Biochemist: The target is a bacterial NUDIX hydrolase.

Target sequence: MTKPSPAKPAVSAGGVVWRRSPDGQVQVVVCGRQSEDSWGLPKGTPDAGESLEQTAQREVEEETGLRVRVGEKLGSIHYWFVAQGARYHKRVHHWLMEPVGGDLADHDAEFEDVVWMPIGEAARRLKFENERRMVRRAAAAVGVTV

Starting minibinder: QVRIRYGEDPDVSRDEMREAIRIARESGDEMSLEEFLALAAELGADVYEQEVDGETLYVMVADDEDVDEYLAR

This is the structural model for those sequences.
């Protein structure tokens, strides 16, 4: 049985930016369209010469309008696609992050809305299960049950 | 033993699926559907069949823990 080839997957990197509100509620940043209830995590592809951690920080800052400090790695998600006998493999890496400045109002025009969402709500409402899983890993990392 | 899911969201956006088809066609590695289903069975992952602009695309998604476990065997 053939194991997955180490042929270089295309890569992307992003993160889960978290904060604790004054009332103790943990919130995370999600991007998308409120009108469609379609939410996801910020991520993007590397520029030349970047490490994946550097890519994650830059893409998150560009897309959310925040400045962030990158914390521990939460993991990655593998995507494989096959069309007409040809395969494409993509891997998206996610880090836990904390805001250190900036303003969500300055988010990239790529997204209609970028908001703070309660982490338990994000674990249910993000469109994609594997991103919901990354949020659950973030919750565990910060000591919150979701 | 692998379940192919039809018409369900494959944990990937429509734009990402279109891009994947273009990339696979232009620079993808050779892999048959049979080989893809065998990989999915090894990973314990579902395969999603999608029609994207008249082309058939098969998608599999797995987290690194599942892939790392498979590679360790």
């Amino acid at each position: 049985m053939t194991k997955p080839s180490p042929a270089k997957p295309a890569v992307s990197a992003g993160g889960v930016v978290w904060r604790r509100s004054p009332d103790g509620q943990v919130q995370v940043v999600v991007c998308g369209r409120q009108s469609e209830d379609s939410w996801g995590l910020p991520k993007g592809t590397p520029d030349a010469g970047e490490s994946l951690e550097q890519t994650a920080q830059r893409e998150v800052e560009e897309e959310t309008g925040l400045r962030v400090r990158v914390g521990e790695k939460l993991g990655s998600i593998h995507y494989w696609f096959v069309a007409q006998g040809a395969r494409y493999h993509k891997r998206v890496h996610h880090w836990l992050m904390e805001p250190v400045g900036g303003d969500l109002a300055d988010h990239d025009a790529e997204f209609e809305d970028v908001v703070w969402m309660p982490i338990g709500e994000a674990a249910r409402r993000l469109k994609f299960e594997n991103e919901r899983r990354m949020v659950r890993r973030a919750a565990a990392a910060v000591g919150v049950t979701v | 033993q692998v379940r192919i899911r039809y018409g369900e969201d494959p944990d990937v956006s429509r734009d990402e699926m279109r891009e994947a088809i273009r990339i696979a066609r232009e620079s993808g590695d050779e892999m048959s559907l049979e080989e893809f289903l065998a990989l999915a069975a090894e990973l314990g992952a579902d395969v999603y069949e999608q029609e994207v602009d008249g082309e058939t695309l098969y998608v599999m998604v797995a987290d690194d823990e599942d892939v790392d476990e498979y590679l360790a065997r």

Structural biologist: Every structure and binding outcome here is a prediction from a modeled interface, not a measurement.

Biochemist: What does L71I do, in the binder's third helix?

Structural biologist: Predicted affinity is essentially unchanged, so the starting design remains the parent, the one each replacement builds on. Leu71 rests against the target's Pro4, whereas isoleucine only grazes Pro6. That proline contact seems dispensable.

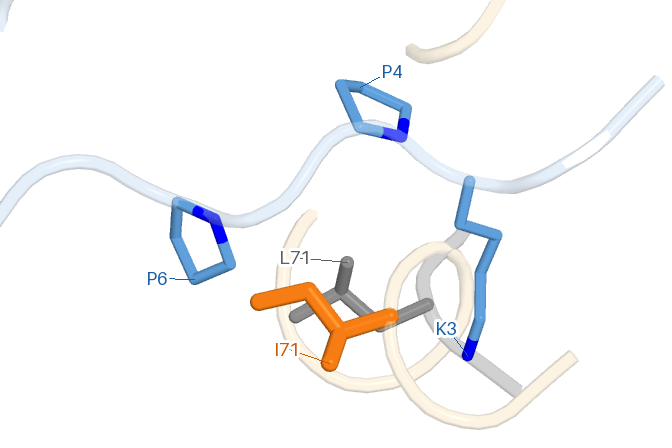
L71I near the target's Lys3, Pro4 and Pro6, with the old side chain gray, the new one orange and target residues blue. Only one of the repeated predictions is pictured each time, with dashes for its possible hydrogen bonds; the text counts only contacts that most of the models share.

Biochemist: And A24I, in the first helix?

Structural biologist: It is predicted to strengthen binding, and this design becomes the parent. Alanine touches the target's Ala86 and Arg87; isoleucine also reaches Phe81, Val82 and Tyr88, probably filling hydrophobic space that a methyl group leaves empty. Hydrogen bonds also appear from binder Met31 to target Ala86, through their backbones, and from binder Glu55 to target Gln84.

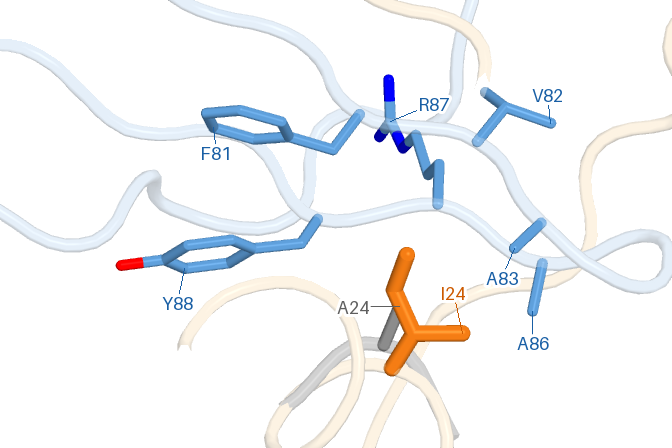
A24I with the target's Phe81, Val82, Ala86, Arg87 and Tyr88.

Biochemist: How about M31I in a loop, with L57M in the second strand?

Structural biologist: Predicted affinity holds steady, and the parent stays. Ile31 keeps methionine's contacts with the target's Val82 and Arg87, though the backbone bond to Ala86 goes. Met57 lies against target Phe81, as leucine does. Together, these hydrophobic substitutes appear adequate.

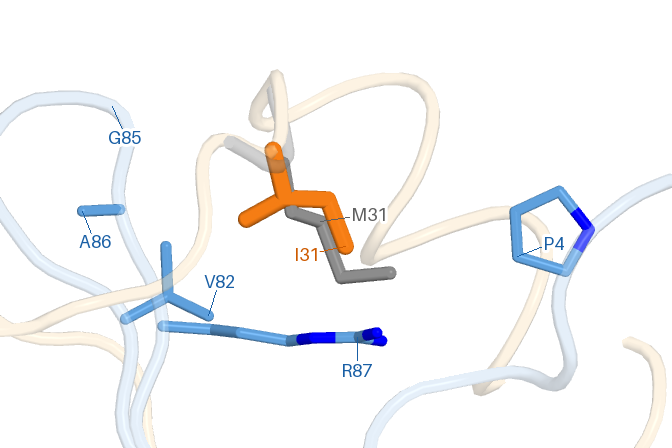
M31I with the target's Val82, Gly85, Ala86 and Arg87.

Biochemist: What follows from L57R with Y58E, both in that strand?

Structural biologist: Predicted affinity decreases sharply, and both are dropped. In the parent, Leu57 covers the target's Phe81 and Tyr58 pairs its backbone with target Val82. The variant has no reliable placement on the target. Charges may suit this nonpolar stretch poorly, but neither replacement can be singled out.

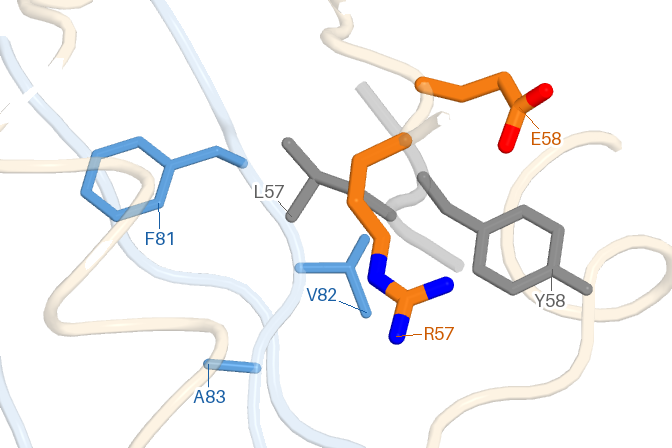
L57R and Y58E with the target's Phe81, Val82 and Ala83.

Biochemist: What about D29E, in the loop after the first helix?

Structural biologist: It makes no real difference to predicted binding and is not kept. Either acid forms a salt bridge and a backbone hydrogen bond with the target's Arg87. Glutamate also reaches target Ala7, without evident benefit.

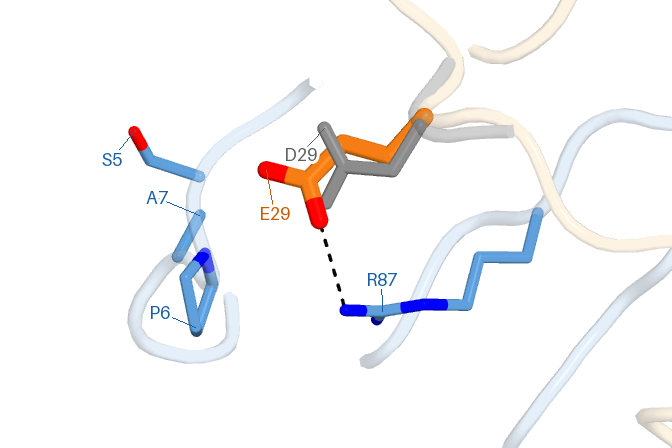
D29E with the target's Ala7 and Arg87.

Biochemist: And E30P, next door?

Structural biologist: Predicted affinity stays level, so the parent stands. Glutamate and proline both merely brush the target's Gly85 and Ala86. The bond between binder Glu55 and target Gln84 disappears, which suggests it matters little.

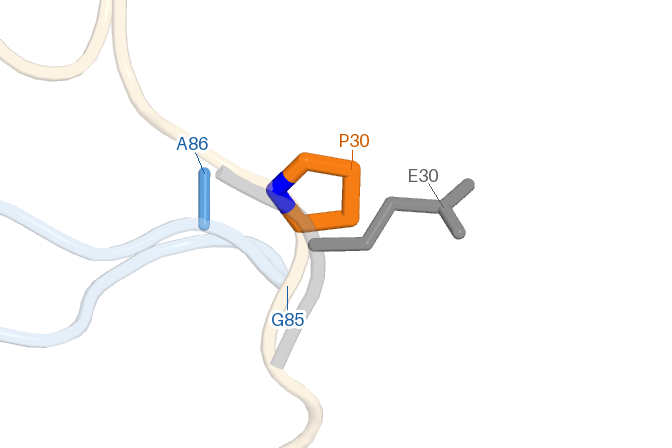
E30P beside the target's Gly85 and Ala86.

Biochemist: The next round tries D11M, in the loop before the first helix.

Structural biologist: That is predicted to weaken binding, so aspartate stays. Asp11 nestles against the target's Phe128, Glu129 and Asn130, hydrogen bonding to the backbone of the latter two and to the Asn130 side chain. Methionine retains only the Phe128 contact, presumably because it cannot replace a carboxylate as an acceptor at the start of this target helix.

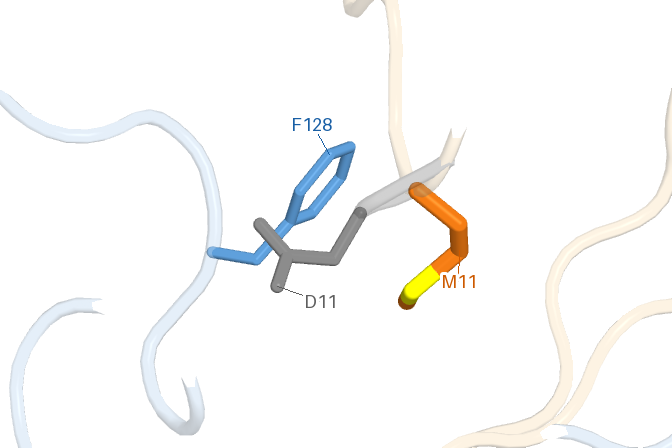
D11M near the target's Phe128, with the old binder laid onto the new pose.

Biochemist: What happens with E16D and I23F, both in the first helix?

Structural biologist: Predicted affinity is about the same, and neither is carried forward. The shorter acid preserves the salt bridge to the target's Lys90, which binder Glu19 now joins. Phe23 leans on target Tyr88, as isoleucine does, so both positions keep their roles.

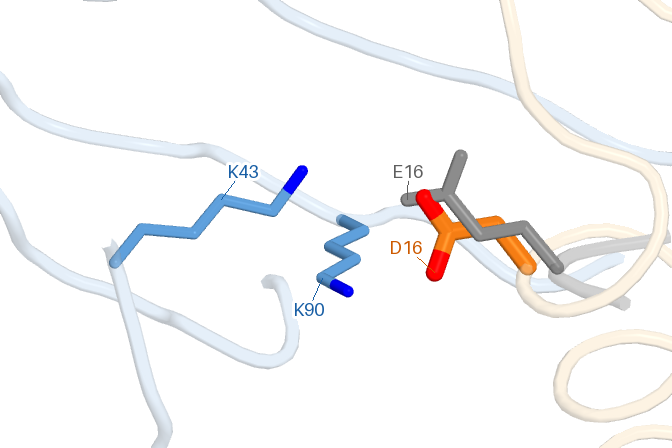
E16D with the target's Lys43 and Lys90.

Biochemist: And E16R together with L57I?

Structural biologist: The pair is predicted to weaken binding greatly and is discarded. Arg16 hydrogen bonds to the target's Tyr79, but gives up the Lys90 salt bridge and brings positive charge close to Lys43. Ile57 contacts target Ala83 instead of Phe81, and binder Asp64 trades its bridge with target Arg137 for one with Arg91. Repulsion is a plausible cause, though Ile57 may share responsibility.

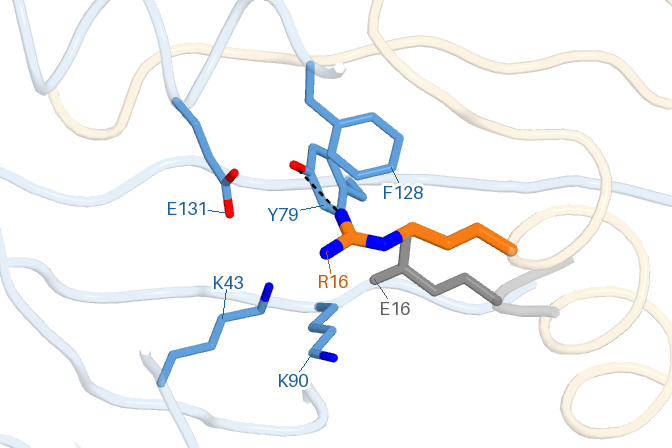
E16R with the target's Lys43, Tyr79 and Lys90.

Biochemist: What does M60Y do, in the second strand?

Structural biologist: Predicted affinity decreases steeply, so methionine stays. Both residues pair their backbone with the target's Trp80 and lie against that residue, so the contacts do not explain the loss. Perhaps the space favors a flexible, nonpolar chain.

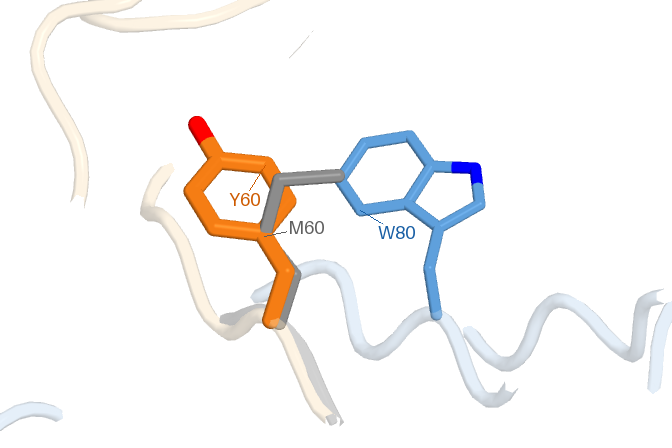
M60Y against the target's Trp80.

Biochemist: How about M60K with D64T, at the start of the third helix?

Structural biologist: Together they are predicted to weaken binding severely, and the parent is retained. No dependable pose emerges. Lysine would put a charge where Met60 meets the target's Trp80, while threonine lacks the charge Asp64 uses to pair with target Arg137. Either could be costly.

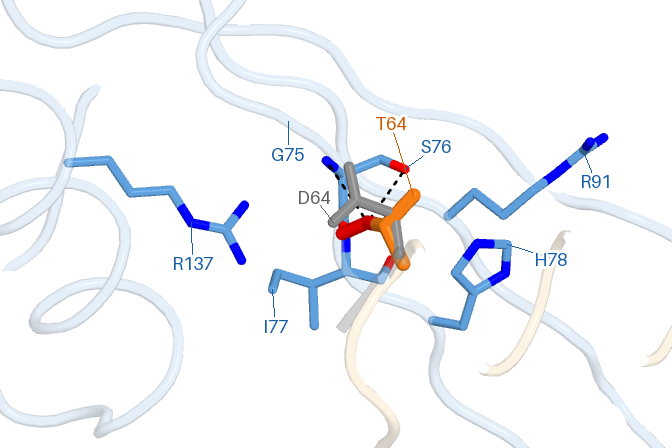
D64T with the target's Ser76, His78, Arg91 and Arg137.

Biochemist: And D64Y alone?

Structural biologist: A large decrease in predicted affinity rules it out. Aspartate sits against the target's Gly75 and Ser76, hydrogen bonds to the Ser76 backbone and bridges to Arg137. Tyrosine only skims Ser76 and His78. A bulky, neutral ring seems a poor substitute for an acid beside target arginines.

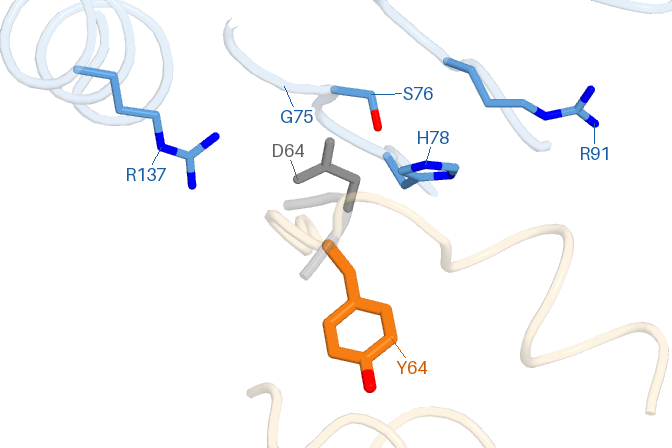
D64Y near the target's Ser76, His78 and Arg137.

Biochemist: What about Y58V, back in the second strand?

Structural biologist: It is predicted to weaken binding substantially, so tyrosine remains. The backbone hydrogen bond to the target's Val82 survives, leaving no obvious explanation at the interface. The ring might support the binder's own fold.

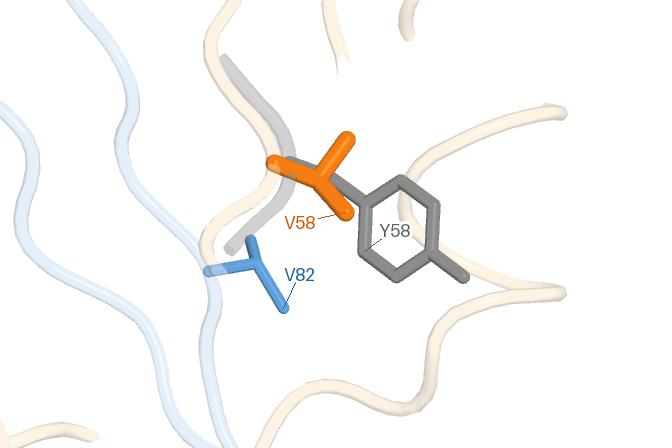
Y58V beside the target's Val82.

Biochemist: And F36K, in the second helix?

Structural biologist: Predicted affinity decreases dramatically, and lysine is rejected. Phe36 spans the target's Trp80 and Val82, whereas lysine touches only Val82. The likely cost is losing aromatic packing against tryptophan while placing a charge in a hydrophobic patch.

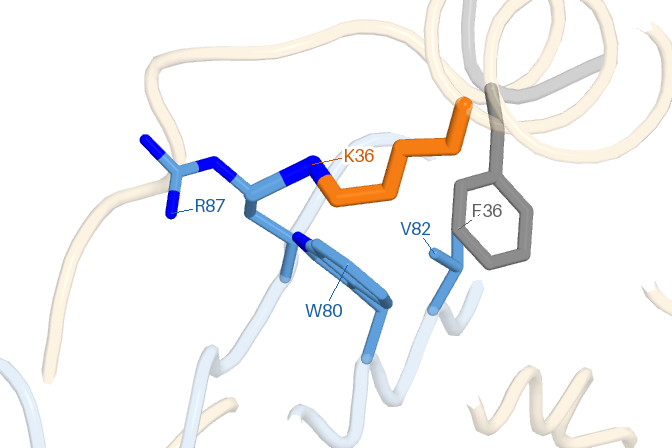
F36K with the target's Trp80, Val82 and Arg87.

Biochemist: What comes of G28Q, just beyond the first helix?

Structural biologist: Predicted binding hardly moves, and the parent stays. Glycine makes only glancing contact with the target's Ala86 and Arg87, and glutamine makes none that persists. Neighboring contacts rearrange, but this position looks peripheral.

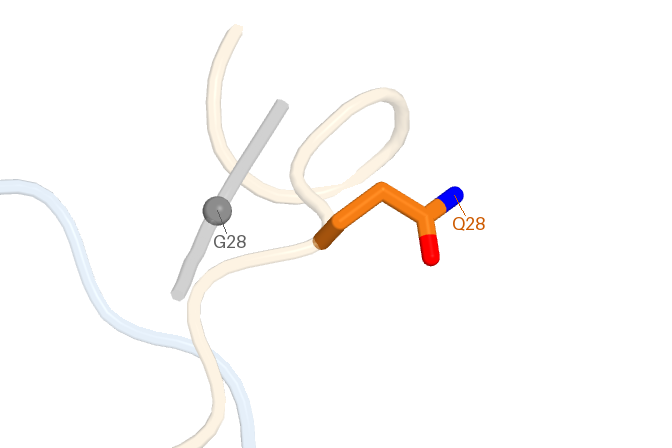
G28Q, with the old binder laid onto the new pose and no target residue close enough to draw.

Biochemist: How does I21L, in the first helix, fare with D64E?

Structural biologist: Predicted affinity increases, making this the new parent. Glu64 keeps the backbone pairing with the target's Ser76, adds packing and a hydrogen bond to His78, and bridges to Arg91 instead of Arg137. Binder Glu65 gains a bridge to target Arg133. Leu21 just grazes target Ala83, where isoleucine has no lasting contact. The longer acid's reach is the likelier explanation, but neither replacement is tested alone.

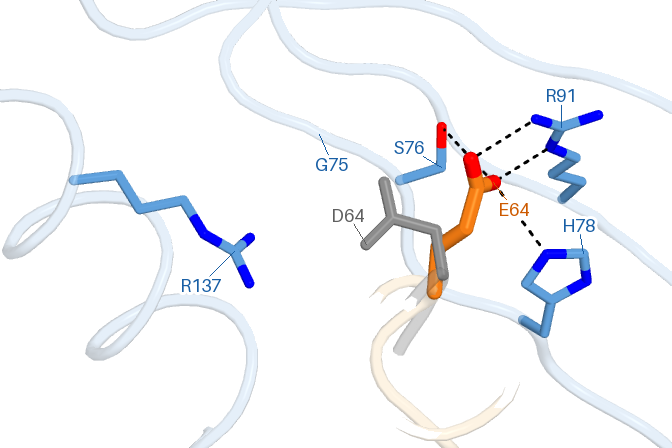
D64E with the target's Ser76, His78, Arg91 and Arg137.

Biochemist: And D63E, at the end of the second strand?

Structural biologist: This replacement is predicted to weaken binding considerably and is not kept. Glutamate retains aspartate's bridges to the target's Arg133 and Arg137 and adds contact with Ile77. However, binder Glu65 and Asp66 both lose their bridges to Arg133, and Glu65 no longer rests on Arg137. The extra length apparently disturbs the neighboring acids.

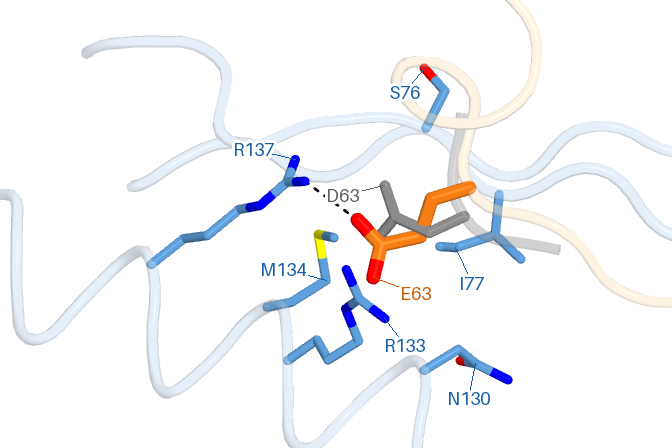
D63E with the target's Ile77, Arg133 and Arg137.

Biochemist: Which design comes out best overall?

Structural biologist: The one carrying A24I, I21L and D64E, whose predicted affinity is far higher than that of the starting design.

Final minibinder: QVRIRYGEDPDVSRDEMREALRIIRESGDEMSLEEFLALAAELGADVYEQEVDGETLYVMVADEEDVDEYLAR

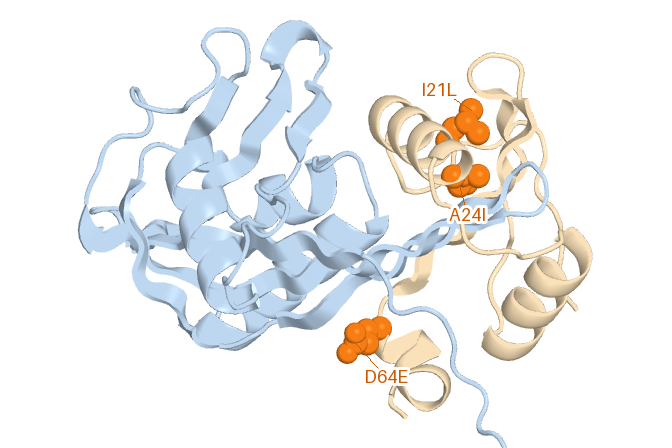
The final complex, with the target pale blue, the binder pale orange and side chains that differ from the start as orange spheres.

Biochemist: So what does this target want from a binder?

Structural biologist: The predictions favor a binder strand pairing through positions 58, 60 and 62 with the target's Val82, Trp80 and His78, surrounded by hydrophobic side chains. On the binder, that means Phe36 and Met60 against target Trp80, Ile24 reaching target Phe81 and Tyr88, and leucine or methionine at 57. Tyr58 is also worth preserving.

Around that core, they favor binder acids: Asp11 at target Glu129 and Asn130, either acid at 16 facing target Lys90, the short Asp63 at target Arg133 and Arg137, and probably the longer Glu64 toward target His78 and Arg91. Binder positions 28 to 31 and 71 tolerate the replacements tried.

The predictions argue against charges in the hydrophobic patch, a positive residue facing the target's lysines, removing the acid at binder position 11 or 64, tyrosine at 60, valine at 58 and a longer acid at 63.